Nanobody design against yeast FMP52

The target is the mitochondrial protein FMP52 from Saccharomycetales. Its site combines a largely hydrophobic stretch of loops and helix with neighbouring helices rich in acidic residues and lysines, ending at the C-terminus. All structures and binding outcomes here are computed predictions, not measurements.

Target sequence: MSSYFALGATGLCGNFFTNIALKSSSVSQVFTLTRREVSVSGEPSKLVATLEKDTEKWPSIIKSLDIPNHSTYYSSFGTTRKAAGSAEAFVKIDEGINVDAFTAAKESGKFDTAVLVSSTGANADSRFLYFATKGRIEDKLKALKFKRTIILRPGPLLGERAQSKGFGESVIRSLGPWVKGTPLAGAFGHPVFAEEVAKVAFFLSQKPIEKENEVIVVSSSEILKIVDENKL

Starting nanobody, the first parent sequence: EVQLVESGGGLVQPGGSLRLSCAASGFTFSDSIMSWVRQAPGKGLEWIGRINRSGNTYYNPSLKSLVTISRDNSKNTLYLQMNSLRAEDTATYYCAREDITESFYPAIWGQGTTVTVSS

Predicted starting complex, target first:
Amino acid sequence: MSSYFALGATGLCGNFFTNIALKSSSVSQVFTLTRREVSVSGEPSKLVATLEKDTEKWPSIIKSLDIPNHSTYYSSFGTTRKAAGSAEAFVKIDEGINVDAFTAAKESGKFDTAVLVSSTGANADSRFLYFATKGRIEDKLKALKFKRTIILRPGPLLGERAQSKGFGESVIRSLGPWVKGTPLAGAFGHPVFAEEVAKVAFFLSQKPIEKENEVIVVSSSEILKIVDENKL
Amino acid sequence: EVQLVESGGGLVQPGGSLRLSCAASGFTFSDSIMSWVRQAPGKGLEWIGRINRSGNTYYNPSLKSLVTISRDNSKNTLYLQMNSLRAEDTATYYCAREDITESFYPAIWGQGTTVTVSS
């Protein structure tokens, strides 16, 4: 029986992940930490939901929660520059909160596996703020050396709602099939459904850890391949 | 060569049902991951869903209650069942073979079949 801690459970990927875990017979508890109530479609008796609007308290909450040893840390927490209101606010929210949270998770000693939903194009050396921010988050997570680190880099997320939709999906809707085979196409990655991302994240997190300090980076195309090959 | 040919479009009343077909040739259909995509007049592309080689499906959450994707590998045919159709479902519907390399879009698209939902 395994236990999970999840950030981003109110987002599309995180909500799918949380409910997949709640429905799994292999999972005993799912802890969530959110600013808003989590939508549950699974068995609520396994859910330990913490609601805290002040994200500066999140590191201390993560350390104080009665999370079992050998648990999995999951995050799909993030925002867009538009939703944050400025470039500075975006970096503070996306990078600052994530880094503080998974640093607290590492310090707690409770987590063997960390799972991060990042983005296609994530690269700390990118000249584009969004991709550079995602890249720095990835680098800082890897540097903490959880026994296993799983980083998923989906392309545009299909079915994400409202003005919080990712940059890549908006471009896809505007350009259509004409971008195939261009360097721009590679920058966005293959479009995926959030449920596909969540199922792959859960599937990989359930596999035994085979070696210490294992880092697994999953591209958008690999997400689709894993879904297909494992009949998820 | 490689072809995908959609059929079954037409005029349907609101609340009605329609099944679209996609005939595939020129490749091993059973080894493919396939999708349905639509484009309403004046709008961008909207993915309806994806079906993998085993038959498992994934859907756009906004359309999940209205559509079912299936495949018949013995007939090299992909299907889209649509129910409870609304005026906003008026679109050209395309089947596509997914390219699971680092490519941005499916490698092969059909020419499309038009569905009009109107009273």

Step 1, R53→G/T101→V/A107→G, ranks far worse than the parent sequence. Binder R53 in CDR2 forms a salt bridge and a backbone hydrogen bond with target D228, while the two CDR3 positions have no steady contact. The variant cannot be placed reliably. Losing the salt bridge is a plausible cause, though the mutations are not separated.

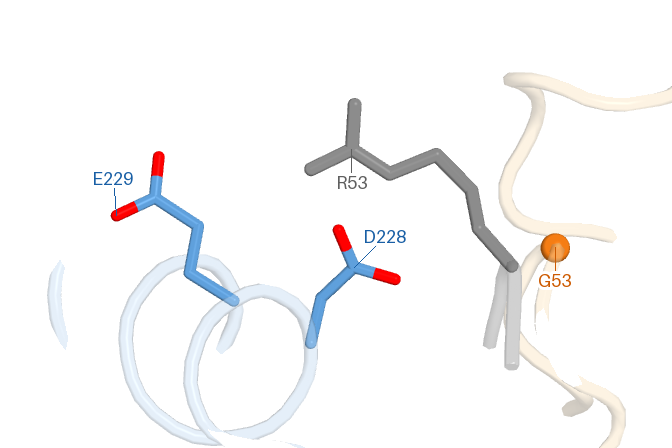
R53→G overlaid on the parent pose near target D228 and E229, with the old side chain gray, the new one orange and target residues blue. These views use one predicted model apiece and draw its polar contacts as dashes; the text follows the consensus of the predictions, so the two can differ.

Step 2, T101→H, leaves the ranking about level. The pose shifts, but neither side chain at this CDR3 position holds on to the target, and threonine stays.

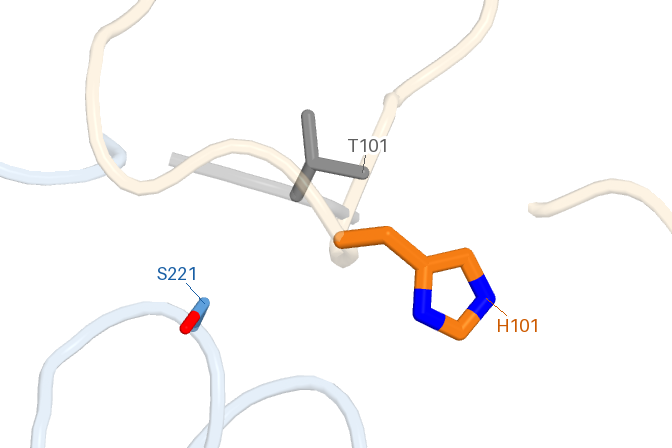
T101→H near target S221.

In step 3, Y58→N/F104→W/A107→W makes the modelled interaction much weaker. Binder Y58 in CDR2 lies against target E195, E196, K199, V227 and L232, and hydrogen-bonds to the L232 backbone. Binder F104 in CDR3 meets target V179, A185 and F188. Asparagine probably covers less surface, and the tryptophans may crowd the loop, but no dependable pose is available to confirm either.

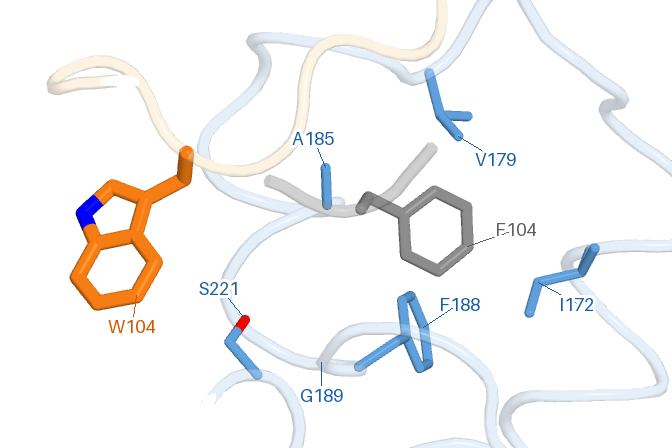
F104→W overlaid on the parent pose near target V179, A185 and F188.

Step 4 makes the single mutation N56→R, which ranks far worse. In CDR2, N56 hydrogen-bonds to the backbone of target K231 and L232. Arginine leaves the binding mode uncertain, perhaps because it is too long for those bonds and brings positive charge near the target's lysines.

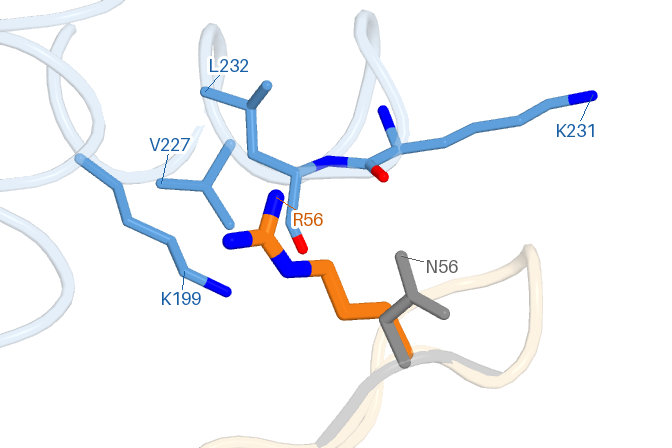
N56→R overlaid on the parent pose near target K199, K231 and L232.

With S54→G/E102→D/F104→Y in step 5, the modelled interaction gets much weaker. Binder S54 in CDR2 rests against target K231, E102 in CDR3 grazes target S221, and F104 occupies the hydrophobic patch. Glycine could loosen CDR2, but the variant has no trustworthy pose and the cause remains open.

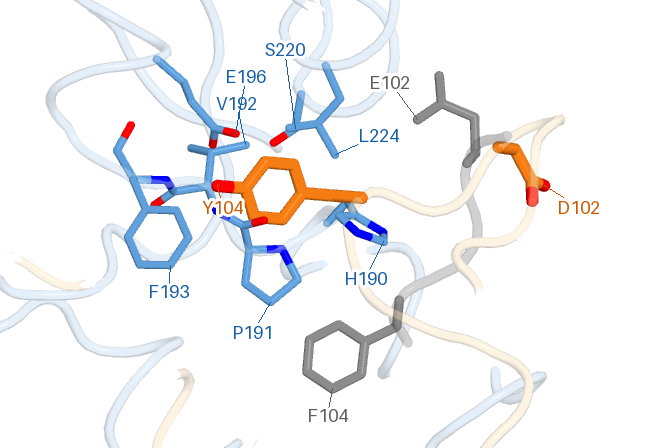
F104→Y and E102→D overlaid on the parent pose, with target H190, F193 and L224.

Step 6, R50→S/Y58→I/Y105→R, ranks far worse. Binder R50 in CDR2 forms a salt bridge with target E196, hydrogen-bonds to the P191 backbone and lies against F193 and L224. Serine is probably too short to do this. The Y58 ring also goes, as does the CDR3 ring of Y105 against target I172, and the complex is no longer placed with confidence.

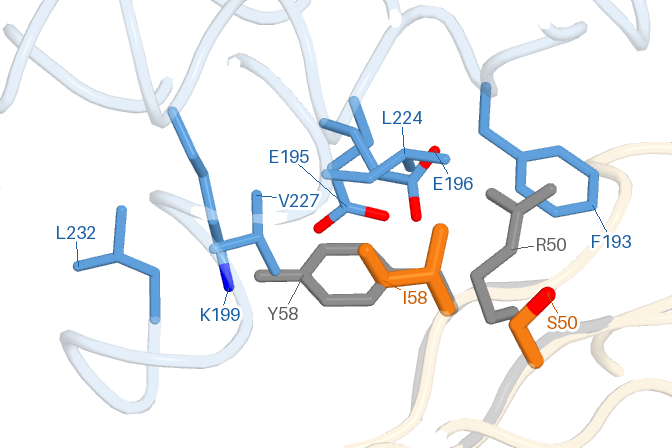
Y58→I and R50→S overlaid on the parent pose near target F193, E196 and L232.

Step 7 combines S54→D/E98→L/E102→R and ranks far below the parent sequence. Leucine cannot supply the side-chain hydrogen bond from E98 in CDR3 to target H190. That may contribute, although all three mutations alter charge and no reliable pose distinguishes their effects.

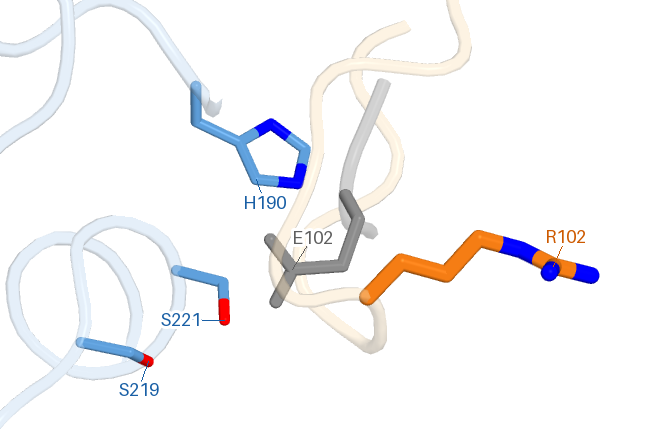
E102→R near target H190, S219 and S221.

In step 8, P106→E makes the modelled interaction stronger, and the variant becomes the parent sequence. This CDR3 proline only brushes target H190, and glutamate only brushes G181, so direct contacts explain little. Elsewhere, framework residues L45 and N60 gain contacts with target I172 and G159, respectively. Removing proline may let the loop relax and the nanobody settle differently.

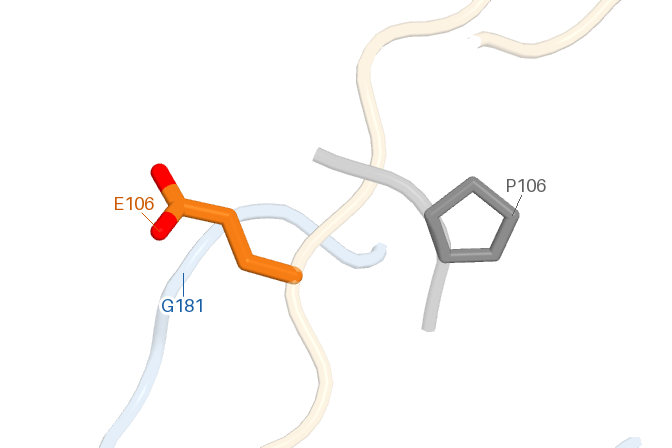
P106→E near target G181, with the old binder overlaid on the new pose.

Step 9, R53→Y, ranks far worse than this new parent sequence. Tyrosine offers bulk but cannot form the salt bridge to target D228, and no convincing pose emerges. Together with step 1, this suggests that the positive charge matters.

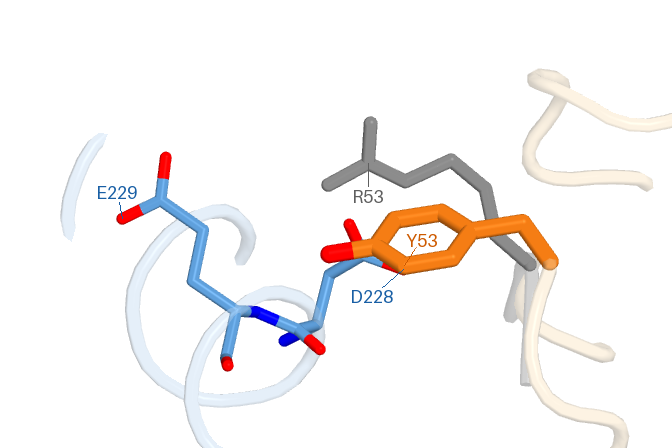
R53→Y overlaid on the parent pose near target D228 and E229.

With N52→Y/D99→E/F104→Y in step 10, the modelled interaction gets much stronger, and all three mutations are carried forward. In CDR2, N52 touches only target D228, whereas Y52 spans E196, L224, V227 and D228 and hydrogen-bonds to E196. A ring tipped with a hydroxyl suits this mix of aliphatic and acidic side chains.

In CDR3, E99 keeps only a faint contact with target H190, where D99 has a backbone hydrogen bond. Binder F104, which in the parent sequence now merely skims target P183, G186 and H190, becomes a tyrosine seated on G186. Elsewhere, binder Y58 gains target F193, I100 gains target S221, and E98 regains its bond to target H190. Binder R53 loses its backbone bond to target D228, and P61 leaves target G159. Y52 looks like the main contributor, but this step alone cannot establish that.

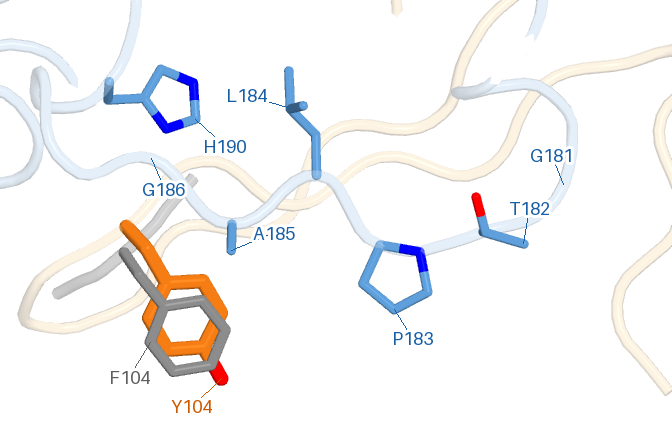
F104→Y near target P183, G186 and H190.

Step 11, Y58→T, ranks worse. Threonine retains target F193, E195 and E196 but loses K199, V227 and L232, including the backbone hydrogen bond. Binder R50 and Y52 also lose some packing. The long aromatic side chain appears necessary to reach the target's C-terminus, and it may support its neighbours.

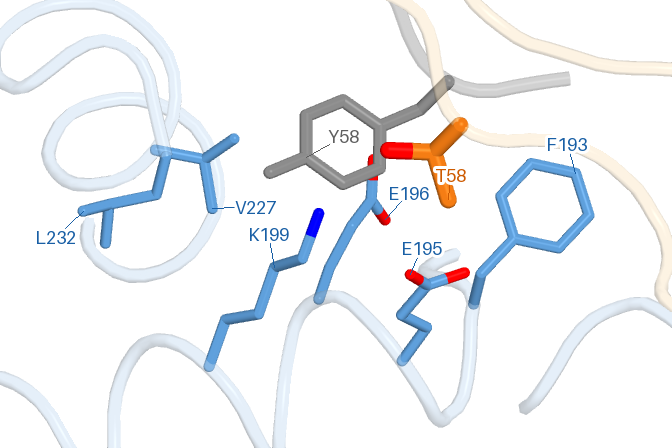
Y58→T among target F193, E195, E196, K199, V227 and L232.

In step 12, R50→G/R53→Q/E99→R weakens the modelled interaction greatly. The arginines that pair with target E196 and D228 are both removed, and a new one replaces a residue only lightly touching target H190. The pose becomes uncertain. The lost salt bridges are a likely explanation, though no mutation is isolated.

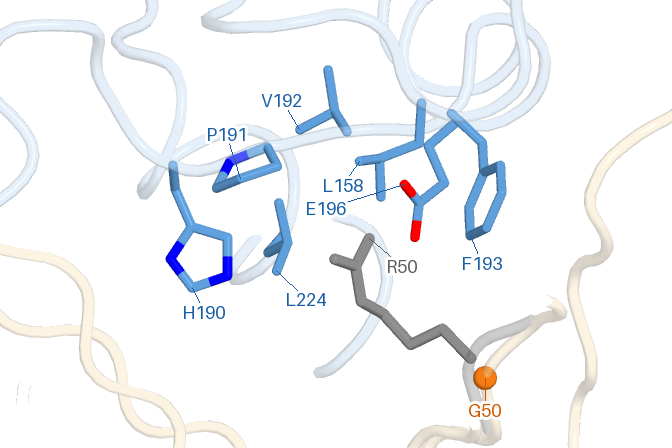
R50→G overlaid on the parent pose near target P191, F193, E196 and L224.

Step 13, A107→S, ranks about the same and is not kept. A glancing contact with target V179 gives way to one with T182, suggesting that this CDR3 position is peripheral when its side chain is small.

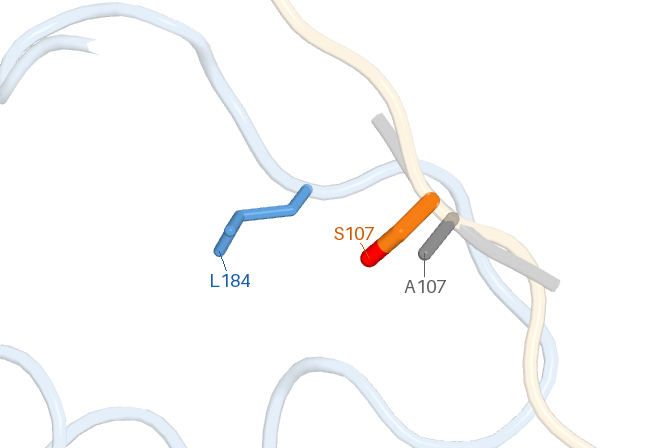
A107→S near target L184.

Step 14 is the reversion Y52→N, and it ranks far worse. Without the ring across target E196, L224, V227 and D228, the nanobody finds no dependable pose. This isolates Y52 as important in the current parent sequence and shows that E99 and Y104 do not deliver the gain of step 10 without it.

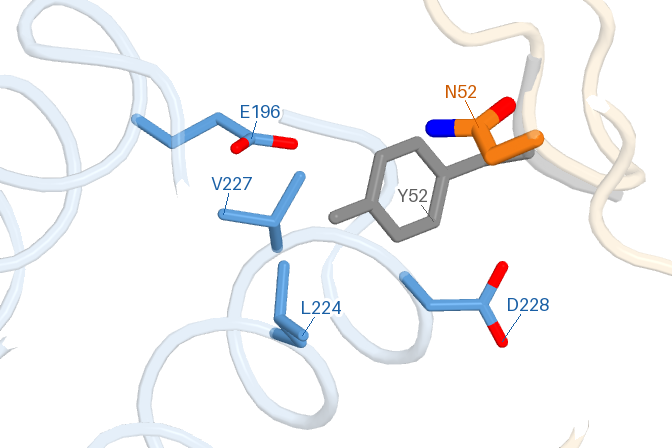
Y52→N near target E196, L224, V227 and D228.

Step 15, S103→F/Y105→F/E106→N, leaves the modelled interaction essentially unchanged, and the parent sequence stays. Binder F105 keeps the tyrosine's current contacts with target L184, H190 and P191 and adds a backbone-to-backbone hydrogen bond to L184, so the hydroxyl seems dispensable. Binder positions 103 and 106 touch the target lightly at most, before and after.

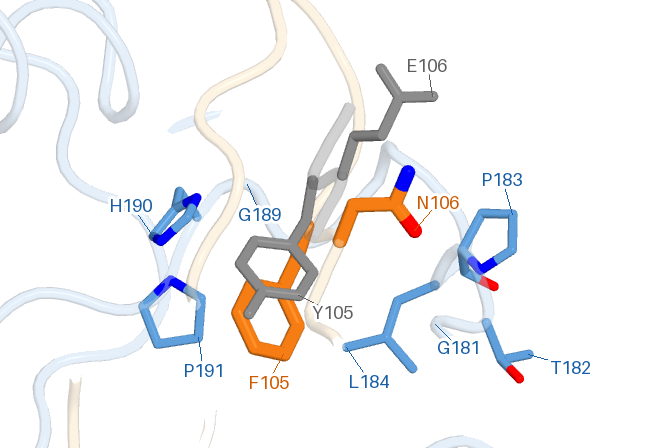
Y105→F and E106→N near target G181, L184, H190 and P191.

Step 16, Y52→H, ranks far worse. Histidine hydrogen-bonds to both target E196 and D228 but gives up packing against E196 and L224, while binder E98 loses its bond to target H190. As asparagine also falls short, hydrogen-bonding ability appears unable to replace the size and reach of tyrosine.

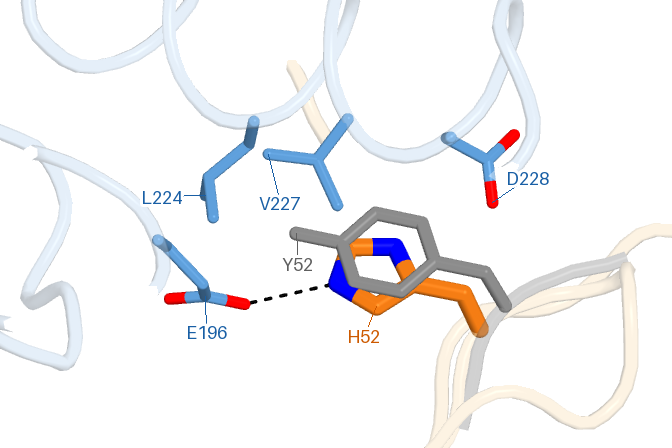
Y52→H near target E196, L224, V227 and D228.

The best design is the one from step 10, carrying N52→Y/D99→E/F104→Y/P106→E. It ranks far better than the start, and its interface is predicted with confidence.

Final sequence: EVQLVESGGGLVQPGGSLRLSCAASGFTFSDSIMSWVRQAPGKGLEWIGRIYRSGNTYYNPSLKSLVTISRDNSKNTLYLQMNSLRAEDTATYYCAREEITESYYEAIWGQGTTVTVSS

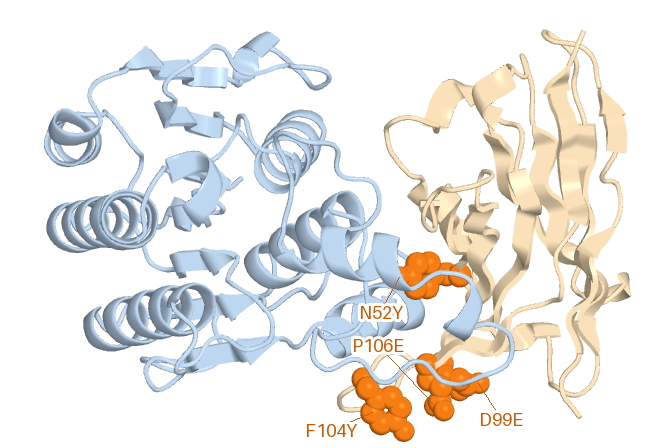
The final complex, with the target pale blue, the binder pale orange and side chains that differ from the start as orange spheres.

The predictions favor a binder anchored by CDR2: arginines at 50 and 53 to pair with target E196 and D228, tyrosines at 52 and 58 to cover the mixed surface around target E196 and V227, and a short amide at 56 for the target's C-terminal backbone. In support, framework W47 covers target L158, I172 and F193, binder E98 bonds to target H190, and a ring at binder 105 lies against target L184 and P191, although none of these is tested alone. Glutamate is preferred to proline at 106, while the changes tolerated at 101, 103 and 107 bring no gain. The predictions argue against smaller side chains at 52 or 58, arginine at 56, and removing either CDR2 salt bridge.